# Tuning a helical minibinder against a sterol-binding protein

The binder covered a largely nonpolar surface of a sterol-binding protein from the Bacteroidota/Chlorobiota group. Short helices supplied methionine, proline and isoleucine side chains, while a neighboring strand and loops offered backbone atoms for hydrogen bonding.

Target sequence: MAIETLHDLFEAYQKNFVPERAEGIDATFQLHLSGEGGGDFVLRVRDGHLTIEEGVAENPTTTLRASARDWIDLSLGRANPMTLMMTGRLKVSGSIPMATKFQSMFRTG

Starting binder, 94 residues: MSEKQRLYKEFKMLKKALEKAKTPEDQANVIAAILLMSLRVNRDAKEISKKLKKKLKKYADKMMDGADKFTHKPTDKRVKIIIKNLQKYIDLLQ

Binder helix 1 lay against target M82 and M86. Helix 2 crossed the site, meeting target P81, M85, V92 and T100, and helix 3 covered target I96 and P97.

Every structure and outcome here came from computation, with no affinity measured. Each trial made one or more swaps in the current lead, the best binder up to that point, and was judged against it.

## Trial 1: A28I+N29W

In binder helix 2, A28 rested against target I96, and N29 hydrogen-bonded to the backbone of target V92. The pair was expected to reduce affinity sharply. No reliable binding arrangement emerged, perhaps because the larger side chains crowded the strand and removed that bond.

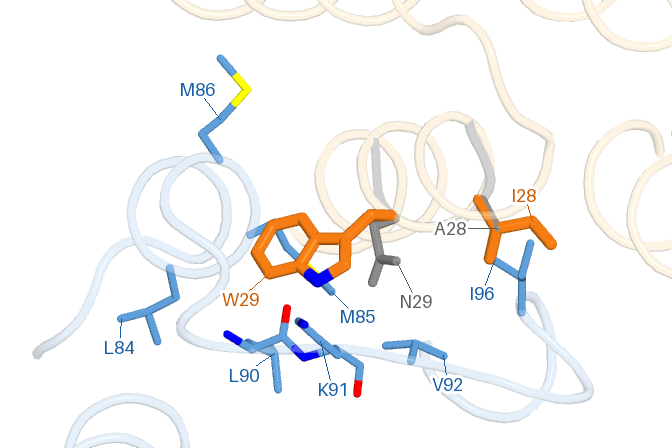
A28I+N29W laid onto the earlier design's pose near target V92 and I96, with old side chains gray, new ones orange and target residues blue. Each close-up shows one of several predicted models, with close polar atoms joined by dashes; the discussion ignores those that don't recur across predictions.

## Trial 2: T71D

T71, in binder helix 3, only grazed target G94 through P97. Aspartate was expected to enhance affinity, and the variant became the current lead. D71 settled against target S95 and I96 and hydrogen-bonded to the I96 backbone. Carboxylates readily accept bonds from exposed backbone NH groups, which probably explains the gain. Binder M13 also reached target M82.

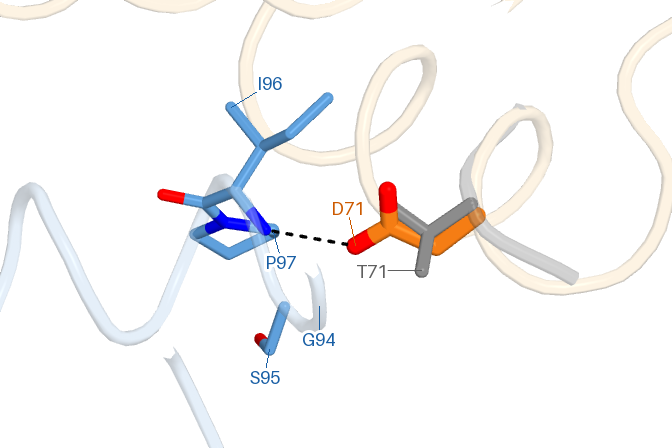
T71D beside target G94, S95, I96 and P97.

## Trial 3: H72K

Neighboring binder H72 had no lasting contact with the target. Lysine was expected to leave affinity about the same and was not kept. It stayed out of the interface too.

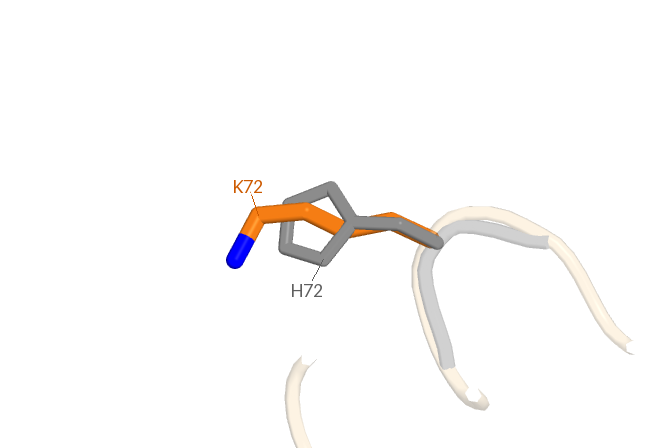
H72K, with no target residue close enough to draw.

## Trial 4: E10M+L39A

E10, in binder helix 1, hydrogen-bonded to target N80 and touched M82, while helix 2's L39 met target T100. Predicted affinity hardly moved, so the current lead stayed. Methionine retained only the M82 contact, and alanine fell short of the target. New hydrogen bonds from binder N29 to the backbone of target M85 and L90 may have offset the losses.

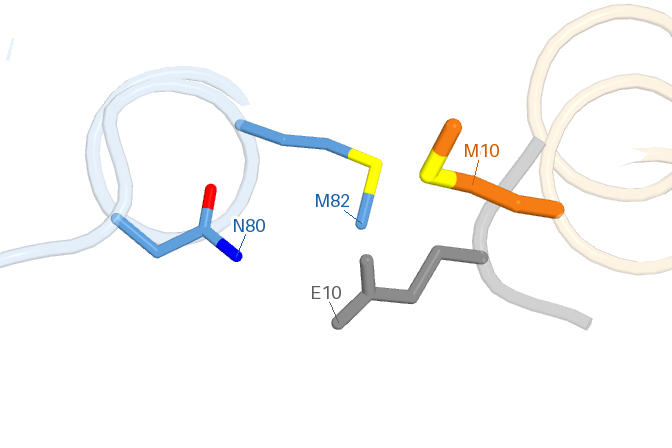
E10M beside target N80 and M82.

## Trial 5: E10Q+L39I+D68E

Binder E10 and L39 again started against target N80, M82 and T100, and helix 3's D68 brushed target P97. Together the swaps were expected to reduce affinity and were dropped. Q10 lacked the N80 bond, I39 still met T100, and E68 leaned on P97. Binder L36 replaced M64 against target T100, but these contacts did not single out a cause.

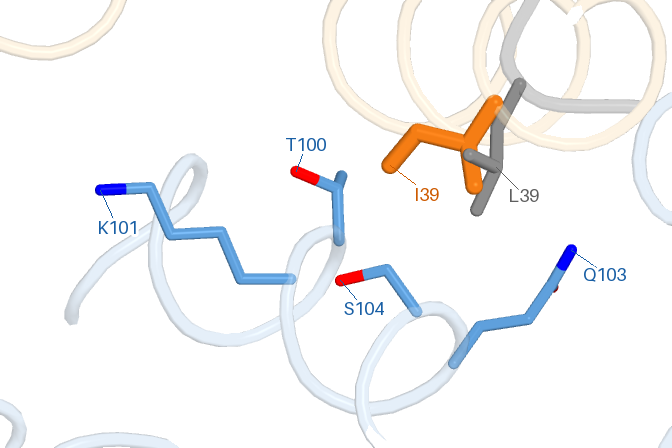
L39I beside target T100, Q103 and S104.

## Trial 6: L14F+N29V

L14, in binder helix 1, touched target M82. Binder N29 lay against target M85 and bonded to the V92 backbone. A steep reduction in affinity was expected, and the variant could not be placed dependably. Like tryptophan earlier, valine could not reproduce asparagine's side-chain hydrogen bond, a plausible cause, although F14 may have contributed.

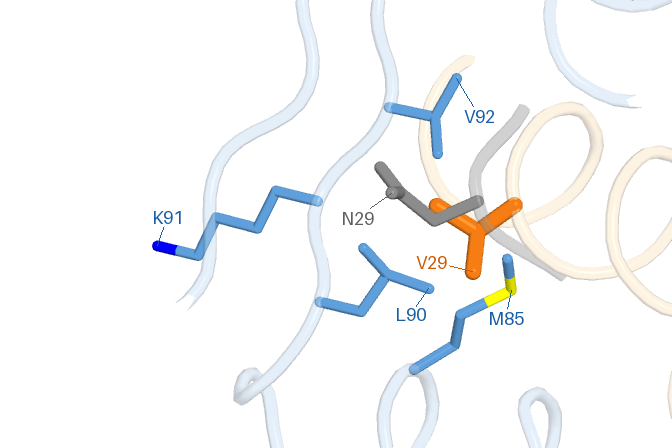
N29V near target M85, K91 and V92.

## Trial 7: K16D

K16 sat in binder helix 1, clear of the target. Reversing its charge was expected to make little difference to affinity, and the current lead stood. Aspartate likewise found no partner there.

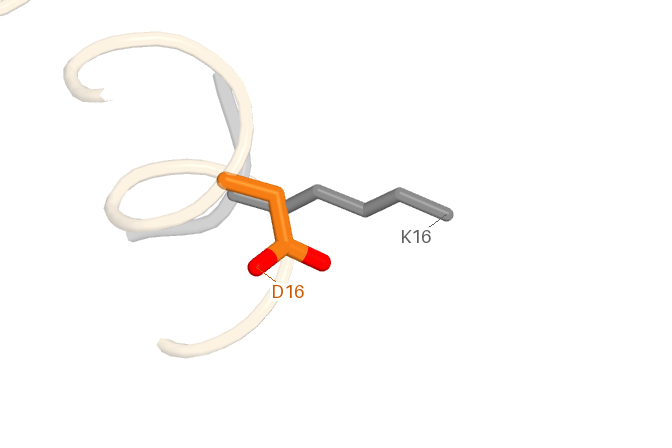
K16D, with no target residue within drawing range.

## Trial 8: D68E

Binder D68, at the fringe of target P97, was now swapped alone. Affinity was expected to hold steady, and the swap was set aside. The longer glutamate reached the proline ring without apparent benefit, suggesting that trial 5's loss involved its other swaps.

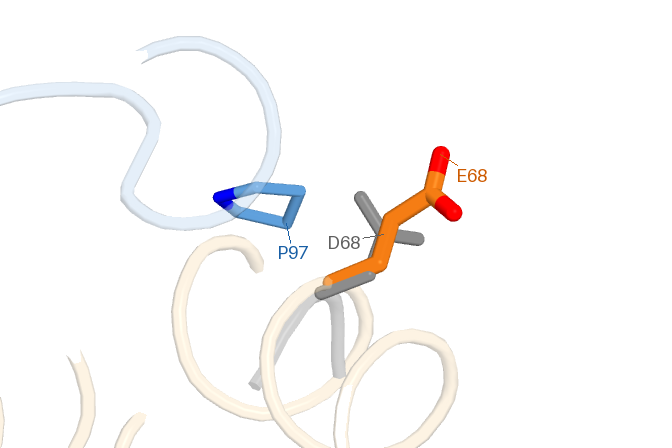
D68E next to target P97.

## Trial 9: L14F+L35I

Binder L14 met target M82, and helix 2's L35 met target T100. This combination was expected to reduce affinity and was discarded. Both new residues kept those partners, but binder E10 and M13 lost M82, and E10 lost its bond to target N80. The phenylalanine ring may have nudged helix 1 away. F14 still allowed a defined complex here, which cast more suspicion on N29V in trial 6.

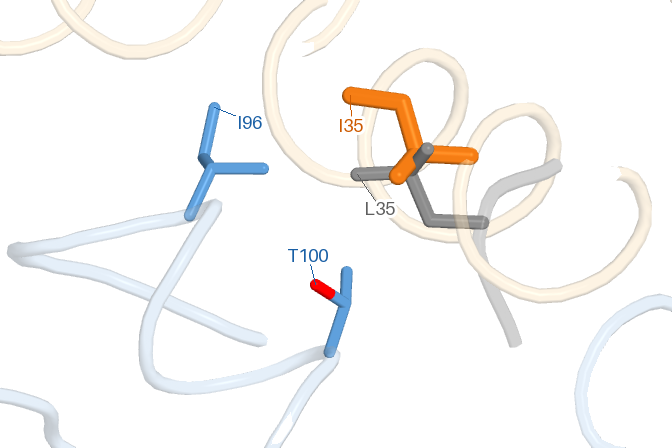
L35I near target I96 and T100.

## Trial 10: L36M+L39N+R43M

Along binder helix 2, L36 touched target P81, L39 touched T100, and R43 met T108 while bonding to the Q103 backbone. The trio was expected to enhance affinity, and all three entered the current lead. M36 spread across target P81, L90 and T100, N39 hydrogen-bonded to the T100 backbone, and M43 merely skimmed target R21. Methionine's flexible reach and the new bond may have outweighed the lost arginine contacts, though no swap was isolated.

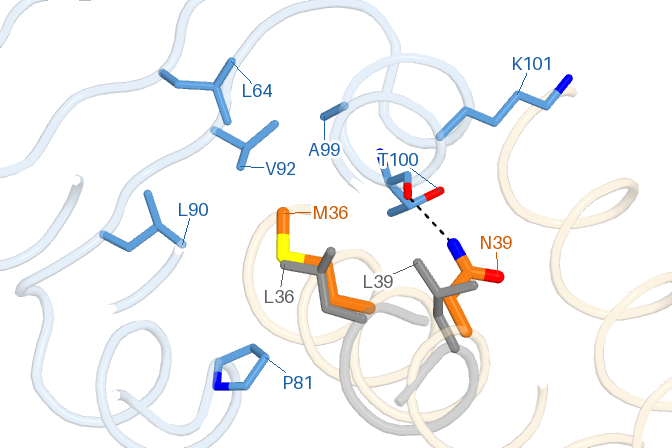
L36M and L39N among target P81, L90, V92 and T100.

## Trial 11: M37K+D44Y+D71M

In binder helix 2, M37 covered target N80, P81 and M82, and D44 grazed T108. Binder D71 held the target I96 backbone. These swaps were expected to reduce affinity greatly, and no trustworthy complex was modelled. Putting charge on a nonpolar patch and removing the aspartate's bond were both plausible causes.

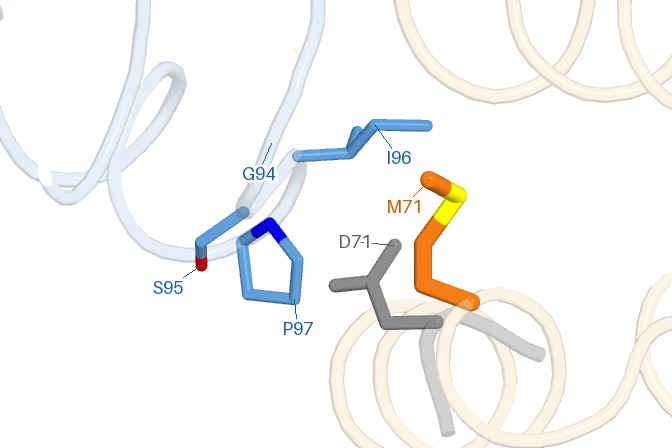
D71M near target S95, I96 and P97.

## Trial 12: E10Q+A28N

Binder E10 engaged target N80 and M82, and A28 sat against target I96. A large fall in affinity was expected, leaving the current lead in place. Q10 again lacked the N80 bond, and N28 scarcely reached I96. Binder N29 lost its bond to target V92, and I31 lost I96. Since E10Q had accompanied a milder loss before, the larger, polar residue at 28 seemed the likelier disruption.

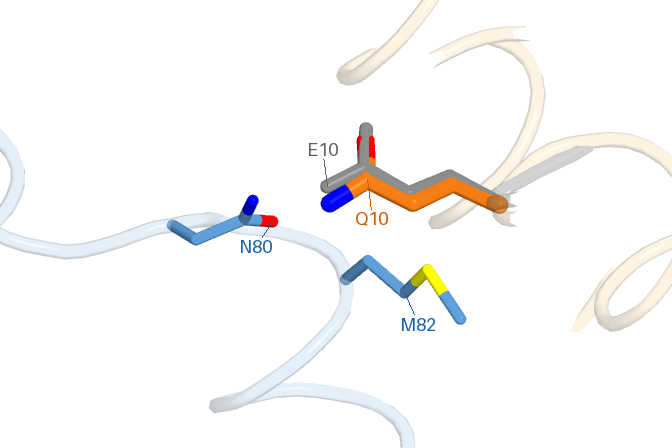
E10Q beside target N80 and M82.

## Trial 13: A32L+M43R

A32, in binder helix 2, touched target V92, while binder M43 hardly reached target R21. The pair was expected to enhance affinity greatly and was carried into the current lead. L32 nestled among target L90, V92 and I96, and the restored R43 regained T108. Binder M13 and V30 picked up target M86 and M85 respectively, while M36 gave up L90 and T100. Leucine probably filled a hydrophobic space that alanine had left open, though arginine may have shared the credit.

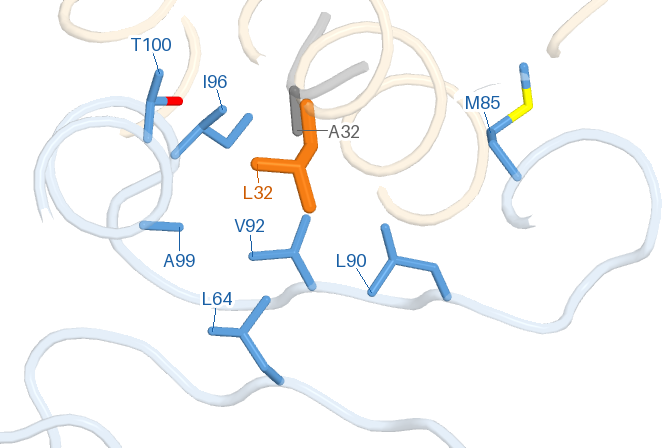
A32L among target L90, V92 and I96.

## Trial 14: N39M

Binder N39 now only brushed target T100. With methionine, no real change in affinity was expected, so asparagine stayed. M39 contacted target T100 and Q103, but extra contact at this edge apparently added little.

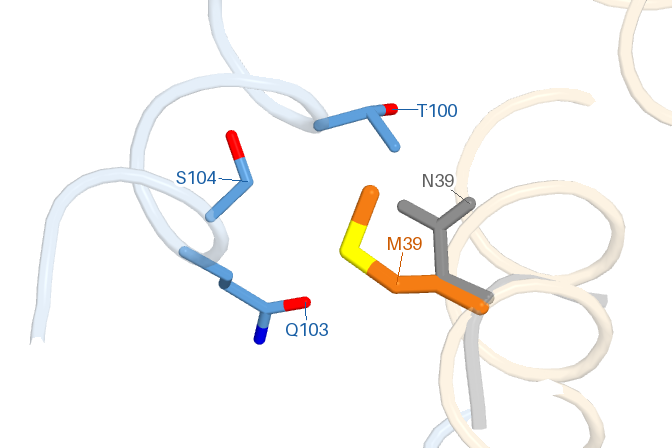
N39M near target T100, Q103 and S104.

## Trial 15: M37V+F70I

Binder M37 lay over target N80 and P81, and helix 3's F70 touched target I96. The smaller replacements were expected to reduce affinity and were not adopted. V37 reached only P81, and I70 left the interface. Binder A67 and D71 also lost I96, including the backbone bond, suggesting that the aromatic ring had helped seat helix 3.

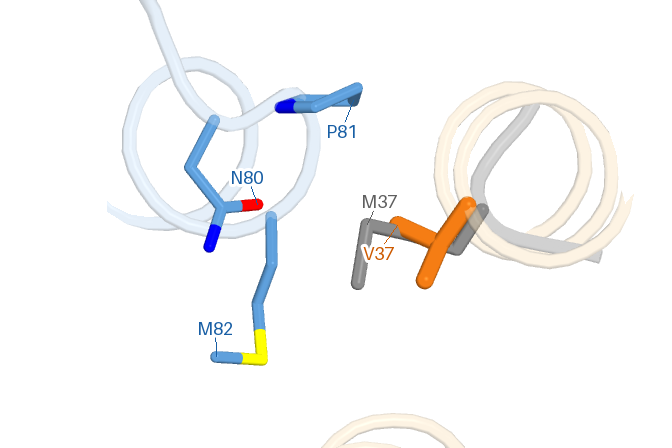
M37V beside target N80, P81 and M82.

## Trial 16: A28F+D71H

Binder A28 and D71 both touched target I96, the aspartate also bonding to its backbone. Affinity was expected to drop severely, and the binder's placement became uncertain. Phenylalanine may have been too bulky, and histidine a poor substitute for the carboxylate, but their effects could not be separated.

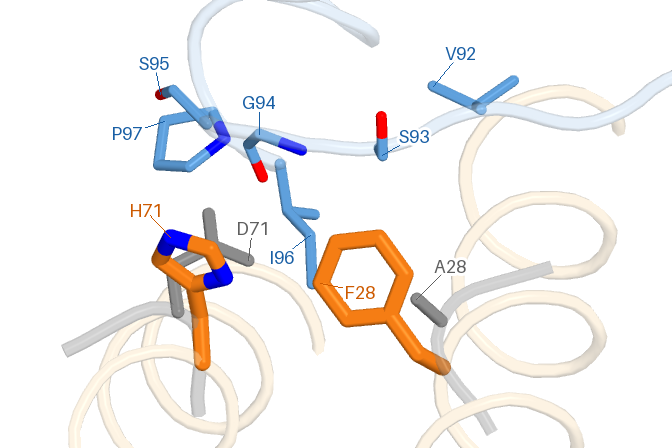
D71H and A28F around target V92, S95 and I96.

## Trial 17: N29D+L32A+N39L

Binder N29 touched target K91 and bonded to the V92 backbone, L32 contacted L90, V92 and I96, and N39 grazed T100. The set was expected to reduce affinity, and the current lead was retained. D29 kept the backbone bond and formed a salt bridge with target K91, L39 met T100, and A32 reached only V92. Reopening the hydrophobic space probably cost more than the salt bridge returned.

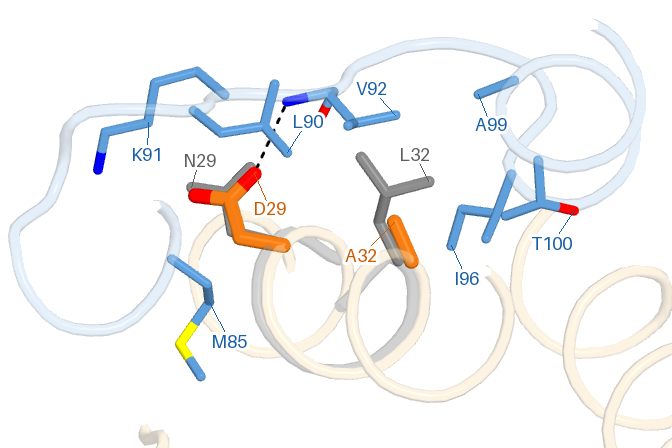
N29D and L32A near target L90, K91, V92 and I96.

## The resulting design

The best design came from trial 13 and carried A32L+L36M+L39N+T71D, with R43 restored. Its interface was modelled with confidence, and its affinity was expected to be far higher than the starting binder's.

Final sequence: MSEKQRLYKEFKMLKKALEKAKTPEDQANVILAILMMSNRVNRDAKEISKKLKKKLKKYADKMMDGADKFDHKPTDKRVKIIIKNLQKYIDLLQ

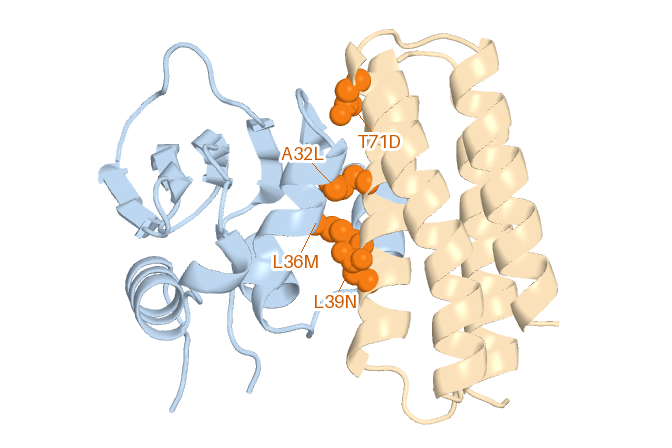
The final complex, with the target pale blue, the binder pale orange and side chains differing from the start as orange spheres.

## What this target wants from a binder

The predictions favored a nonpolar core on binder helix 2: leucine at 32 against target L90, V92 and I96, and methionines at 36 and 37 over P81. Leucine at 14 against target M82 and phenylalanine at 70 against I96 appeared to seat the flanking helices.

They also favored polar anchors to the target backbone, with aspartate at binder 71 for I96 and asparagine at 29 for V92. Aspartate at 29 preserved that bond too. Binder R40 bonded to the backbone of target L74 and A79 but was never varied.

The predictions disfavored enlarging binder A28, putting nonpolar residues at 29, replacing D71, shrinking L32, and shortening or charging M37, although all these warnings came from combined swaps. The single swaps at binder positions 16, 39, 68 and 72 made little predicted difference.